# Recognition of a helical surface on Cmr5 by a minibinder

A phenylalanine projects from a helix of Cmr5, a protein of bacterial type III-B CRISPR systems, at the middle of the site examined here. Aliphatic side chains lie around it, with lysines and polar groups nearby. The binder is a helical protein of 77 residues. All structures and effects described here are computed, and none has been confirmed by experiment.

Target sequence: MNNIEAVISKASFEIVKEKILDENQINKLLGILSTDGVYAMWVYAKSQKDIDEKKLLEKLKEILSIGKPLPNDNYDEYFQSVSEDLPKLLFLKQLLEKTLIYARYHARAMGD

Starting binder: GKTSRQIRLEILIEYVFDYLIEAGPDINVFRAAFELLDAFNNGEELTESEFEKALKKVDDPEEREIVKELFYRLMDL

Folding the sequences together gives this model.
Amino acid sequence: MNNIEAVISKASFEIVKEKILDENQINKLLGILSTDGVYAMWVYAKSQKDIDEKKLLEKLKEILSIGKPLPNDNYDEYFQSVSEDLPKLLFLKQLLEKTLIYARYHARAMGD
Amino acid sequence: GKTSRQIRLEILIEYVFDYLIEAGPDINVFRAAFELLDAFNNGEELTESEFEKALKKVDDPEEREIVKELFYRLMDL
Repeated sequence: MNNIEAVISKASFEIVKEKILDENQINKLLGILSTDGVYAMWVYAKSQKDIDEKKLLEKLKEILSIGKPLPNDNYDEYFQSVSEDLPKLLFLKQLLEKTLIYARYHARAMGD
Repeated sequence: GKTSRQIRLEILIEYVFDYLIEAGPDINVFRAAFELLDAFNNGEELTESEFEKALKKVDDPEEREIVKELFYRLMDL
């Protein structure tokens, strides 16, 4: 049994524990996700030299796999495809928001 | 414009997923839900075969009832 809250909790904790994202990066991703959507957030993350997008994808892969199969290599096509599928896009956006919000709480706690 | 049916579908999707995320079921419930929604959104009527395919992804009896409820609500649109 792998409930959705456990999946979110694991991803959010590991993203911060492994220093894949810091609080400033999490805030930036949340802002872009909220304003511009999932695809824009992905493109922004990929464009940043200080974000290891491959490590980020590894932590998110279970979430990403729920609505569509993961690609072997081509995550650009994956994110383009999911952006054309409204039910899956809305679901993924909610899960990514929750994951980043929980990660922000973790980042704040560790920064103390 | 959106049709009344499309509006009702979007409301159903938002309600169901908000509820399900808070309830915290096994991730296979969401996979089953997407199986039904894929079939529905492709313009096909939902068939008993598609229902059984989605239901097969979920073992827990209570969670199987969630998949059944979604199926019936989609059929009601």

The phenylalanine is target F91, which binder F17, I21, F30 and F34 surround from the first two helices. The loop between those helices pairs with the target's N-terminal backbone, while binder E22 and D38 form salt bridges with target K98 and K88, respectively.

## Trial 1: D18L, R31K and L37H

Binder D18 hydrogen-bonds to target Q94, R31 hydrogen-bonds to target S65 and rests against I66, and L37 grazes target P87. The predicted effect of these mutations on binding, judged against the starting design, is an improvement, and all are carried forward. K31 keeps the arginine's partners, L18 has no steady contact, and H37 remains peripheral. Binder L9 now reaches target L86 and P87, but no single mutation can be credited.

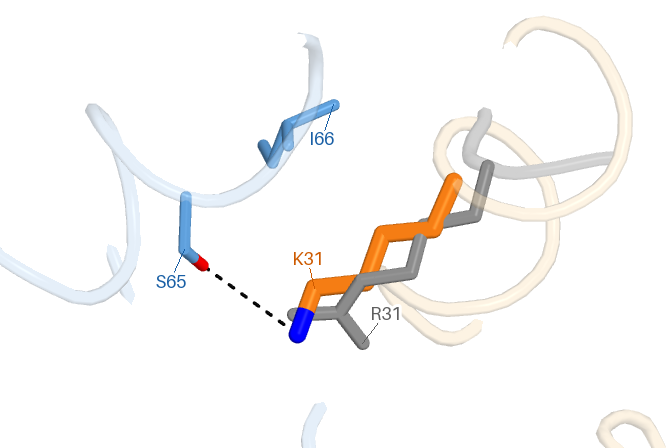
R31K beside target S65 and I66, with the old side chain gray, the new one orange and target residues blue. The close-ups each come from a single predicted structure, whose polar contacts are dashed; the description keeps to bonds found in a majority of the models.

## Trial 2: H37L

Binder H37, which only brushes target P87, reverts to leucine. H37L, applied to this binder, yields a looser predicted binder of the target and is discarded. The leucine finds no steady partner, and binder Q6 and L9 lose target L86. Histidine may help position the first helix indirectly.

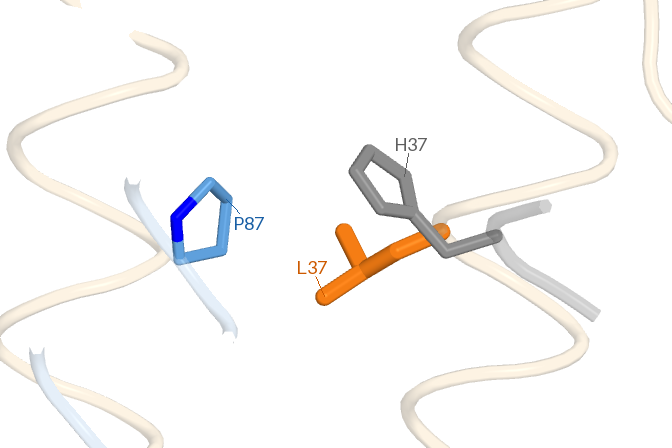
H37L near target P87.

## Trial 3: K31D

Binder K31 hydrogen-bonds to target S65 and lies against S65 and I66. For predicted binding, K31D is severely detrimental, and lysine stays. The complex can no longer be modelled with confidence. Aspartate is probably too short to replace these contacts, and its charge may be unwelcome near target E62.

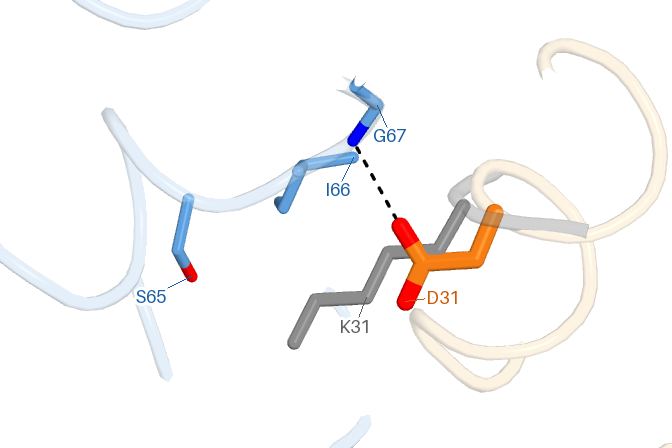
K31D with target S65, I66 and G67.

## Trial 4: P25L, D26Q and K31V

Binder P25 touches target I4 and bonds to its backbone, D26 touches target M1 and hydrogen-bonds to the N2 backbone, and K31 engages target S65 and I66. The computed effect on binding, relative to the best design so far, is a reduction, so the set is dropped. L25 preserves the backbone bond, but Q26 loses the bond to N2 and V31 the bond to S65. Either polar loss could contribute.

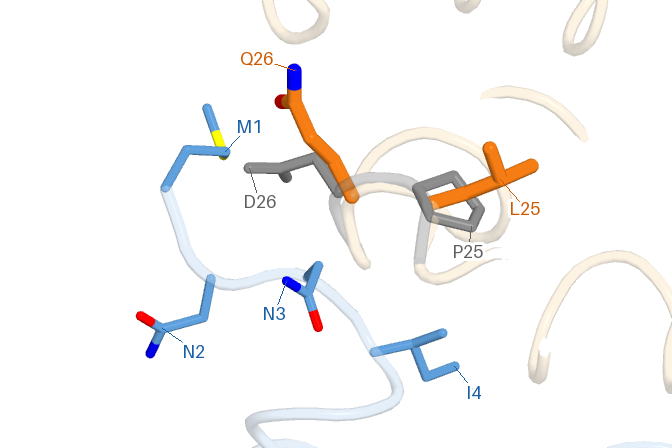
D26Q and P25L beside target M1, N2, N3 and I4.

## Trial 5: P25A

The ring of binder P25 rests on target I4, alongside their backbone hydrogen bond. P25A yields a tighter binder in the prediction and is kept. Alanine retains only the backbone bond, while binder I21 gains target F91 and L95, and E22 regains its salt bridge to target K98. Removing the rigid ring may let the end of the first helix settle closer.

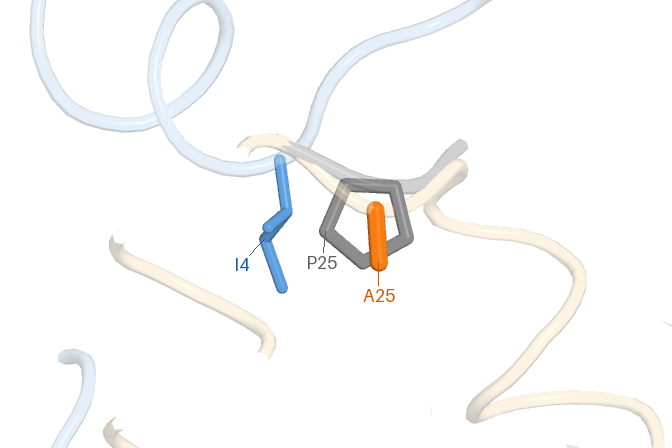
P25A next to target I4.

## Trial 6: F34Y

Binder F34 sits among target I66, G67, P87, K88 and F91. For modelled binding, F34Y is strongly detrimental and is rejected. No reliable arrangement of the two proteins emerges. The added hydroxyl probably lacks room or a hydrogen-bonding partner in this largely nonpolar recess.

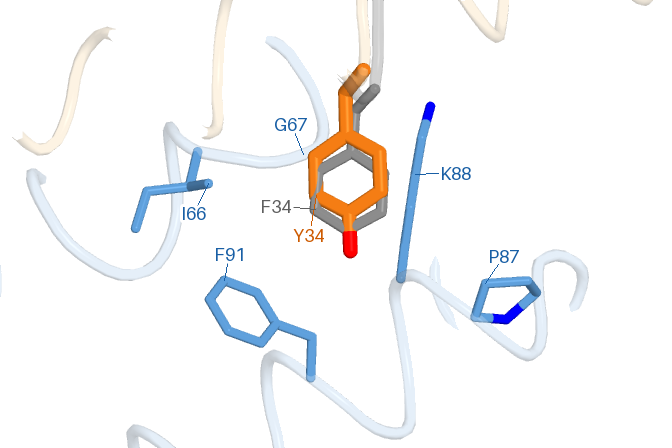
F34Y among target I66, G67, P87, K88 and F91.

## Trial 7: I21V

Binder I21 contacts target I4, F91, L95 and K98. The predicted effect of I21V is a large improvement, and the variant becomes the best design so far. Valine keeps the same partners with one carbon fewer. Binder L18 now reaches target F91 and Q94, and I27 gains target I4, suggesting that the smaller side chain lets its neighbors approach.

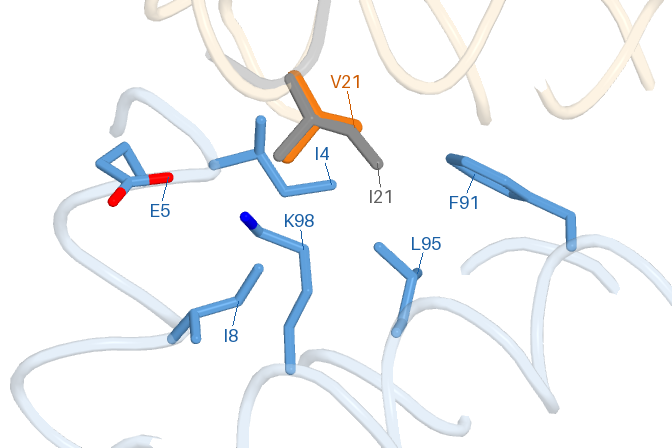
I21V with target I4, E5, I8, F91, L95 and K98.

## Trial 8: K31R, F34L and D38S

Binder K31 bonds to target S65, F34 fills the recess beside target F91, and D38 pairs with target K88 close to D85. Together the mutations yield a much looser predicted binder and are abandoned. R31 adds a hydrogen bond to the target E62 backbone, but L34 loses target G67 and S38 gives up the salt bridge. Those losses may outweigh the new bond, though the contributions cannot be separated.

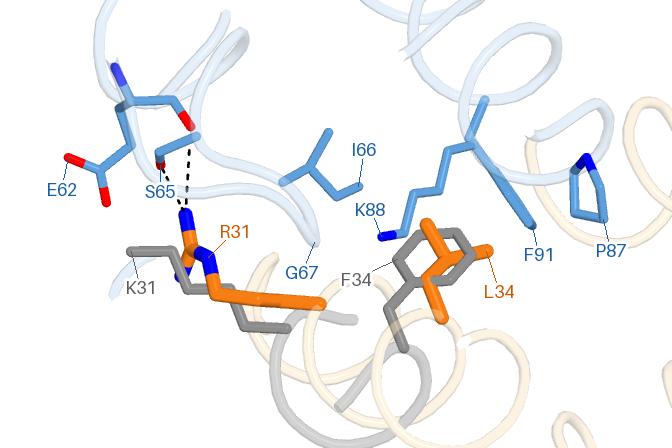
F34L and K31R with target E62, S65, I66, G67, P87, K88 and F91.

## Trial 9: F17N, L18A and N28L

Binder F17 and L18 both lie against target F91, L18 also meets Q94, and N28 skims target M1. For computed binding, the combination is highly detrimental and is not retained. N17 makes only glancing contact, while A18 and L28 make none consistently. Reduced nonpolar cover over F91 is a plausible cause.

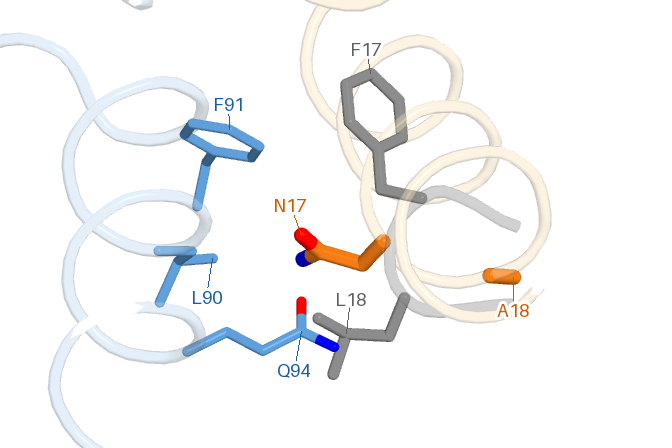
F17N and L18A facing target L90, F91 and Q94.

## Trial 10: F17G

Here binder F17, the aromatic partner of target F91, changes alone. The expected effect of F17G on binding is a large reduction, so phenylalanine remains. Glycine has no lasting contact, and binder L18 also loses target F91 and Q94. As with asparagine, the ring's packing surface is gone, and glycine may additionally weaken the helix.

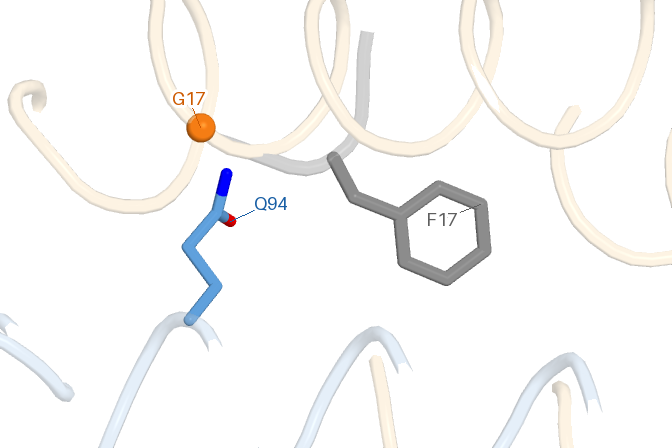
F17G near target Q94, with the old binder laid onto the new pose.

## Trial 11: H37L

Binder H37 still grazes target P87, now in a design carrying A25 and V21. H37L, applied to this binder, yields far looser predicted binding, and histidine is retained. Leucine also grazes P87, so local contacts do not explain the difference. As in trial 2, binder Q6 and L9 lose target L86, which suggests an indirect effect.

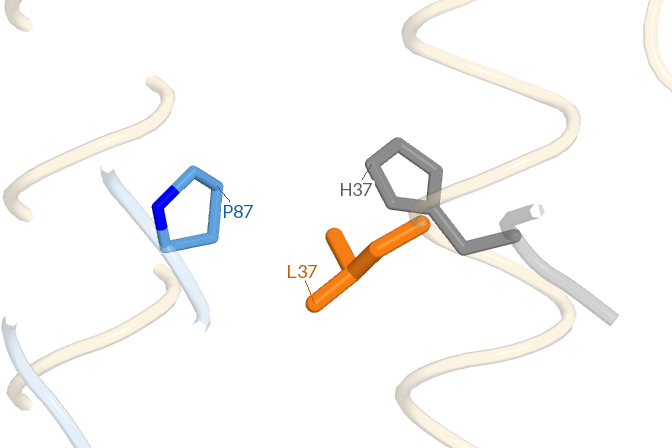
H37L beside target P87.

## Trial 12: E10R

Binder E10 has only marginal contact with target L90. For predicted binding, E10R is essentially neutral, and the best design so far stands. Arginine finds no steady partner, and binder Q6 loses target L86. The position probably faces enough solvent to tolerate either charge.

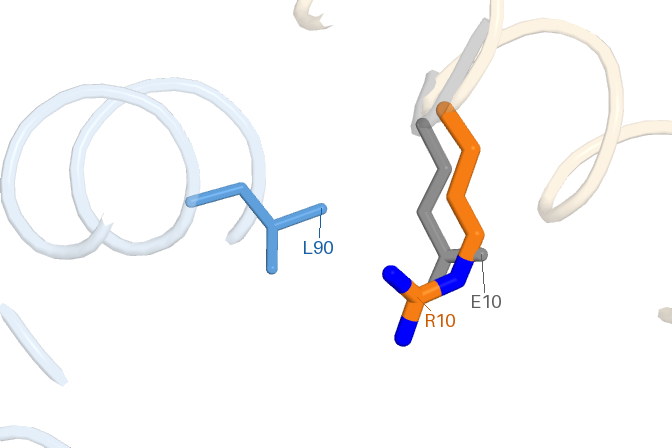
E10R near target L90.

## Trial 13: V21L, D38S and N42K

Binder V21 nestles against target I4, F91, L95 and K98, D38 pairs with target K88, and N42 has no regular contact. The modelled effect on binding is a steep reduction, and none of the mutations is kept. The binder's placement becomes uncertain. Leucine may crowd a space that suits valine, but the removal of the D38 charge could equally be responsible.

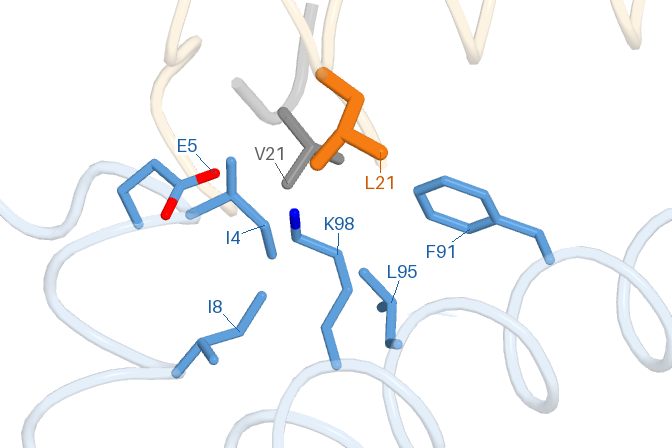
V21L with target I4, E5, I8, F91, L95 and K98.

## Trial 14: D26V, I27V and L74A

Binder D26 and I27 both hydrogen-bond to the target N2 backbone. D26 also touches target M1, I27 reaches target I4, V7, E62 and I66, and L74 meets target P87. The mutations yield a far looser binder in the model and are discarded. With no trustworthy complex to inspect, the loss of a polar anchor and the trimming of nonpolar side chains both remain possible causes.

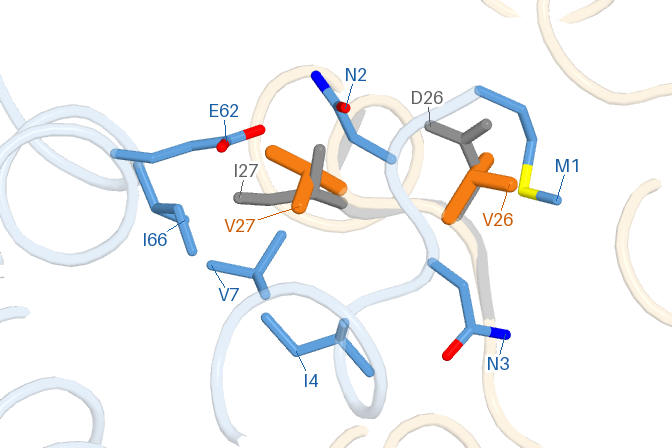
I27V and D26V with target M1, N2, N3, I4, V7, E62 and I66.

## Trial 15: L18Y

Binder L18 lies across target F91 and Q94. For predicted binding, L18Y is strongly detrimental, and leucine stays. Tyrosine only skims Q94, and farther along the helix binder Q6 and L9 lose target L86 while I13 loses target L90. The bulky ring may displace the helix.

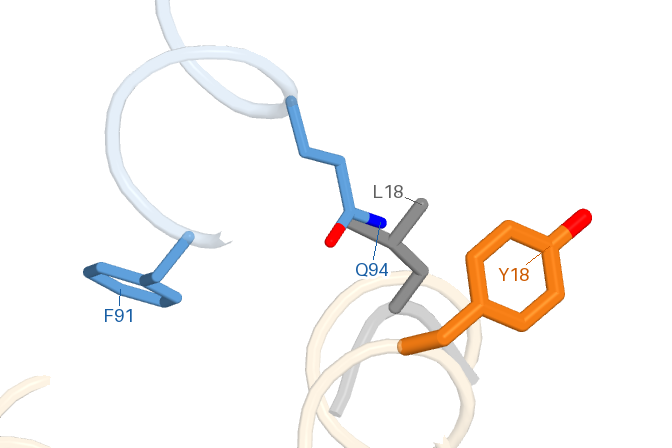
L18Y beside target F91 and Q94.

## Trial 16: D38S

Binder D38 forms a salt bridge with target K88 despite the like charge of target D85 nearby. The computed effect of D38S is a large reduction in binding, so aspartate is kept. No dependable binding geometry remains, suggesting that the salt bridge outweighs the repulsion. This mutation alone could account for the outcomes of trials 8 and 13, leaving the other mutations there unresolved.

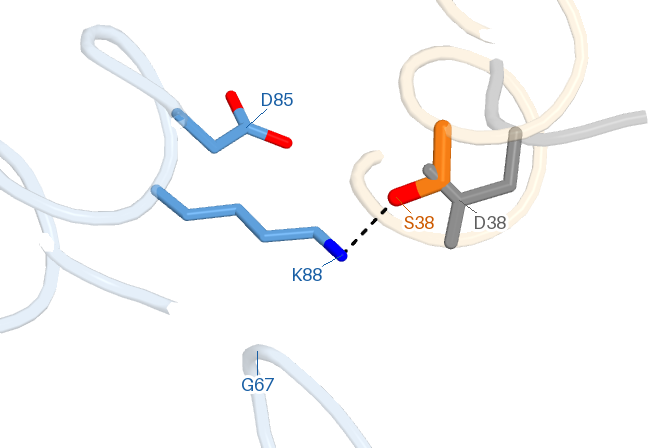
D38S with target G67, D85 and K88.

## Trial 17: L18S

Binder L18, in contact with target F91 and Q94, becomes serine. L18S yields a predicted binder about equivalent to the best design so far, which remains in place. Serine lightly touches target Q94 and K98, and the backbone of binder I13 gains a hydrogen bond to target Q94. Leucine's packing thus appears dispensable, which points to bulk as the problem with tyrosine.

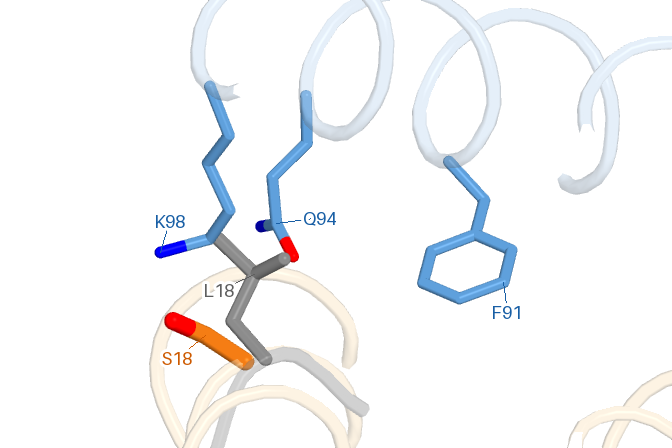
L18S near target F91, Q94 and K98.

## What the target asks of a binder

The best design overall comes from trial 7 and carries D18L, I21V, P25A, R31K and L37H. Its interface is confidently modelled, and its predicted binding far exceeds that of the starting design.

Final binder: GKTSRQIRLEILIEYVFLYLVEAGADINVFKAAFELHDAFNNGEELTESEFEKALKKVDDPEEREIVKELFYRLMDL

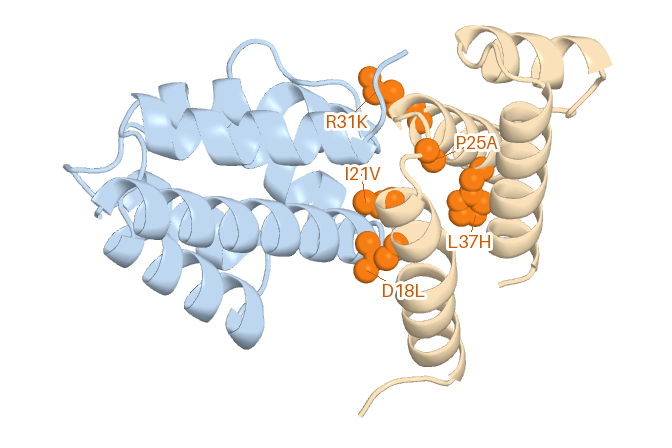
The final complex, with the target pale blue, the binder pale orange and side chains that differ from the start as orange spheres.

The predictions favor a closely fitted nonpolar core around target F91, with phenylalanine at binder positions 17 and 34 and valine in preference to isoleucine at 21. Binder I13, I27 and F30 extend this core in the model, although none is tested alone. In the loop, alanine is preferred to proline at 25, with backbone bonds to target N2 and I4 intact.

At the rim, the predictions favor aspartate at binder position 38 opposite target K88, a long hydrogen-bond donor such as lysine at 31 beside target S65, and histidine over leucine at 37. Binder position 10 accepts either charge, and 18 accepts leucine or serine. The changes to avoid are tyrosine at 18 or 34, aspartate at 31, and removal of the ring at 17 or the charge at 38.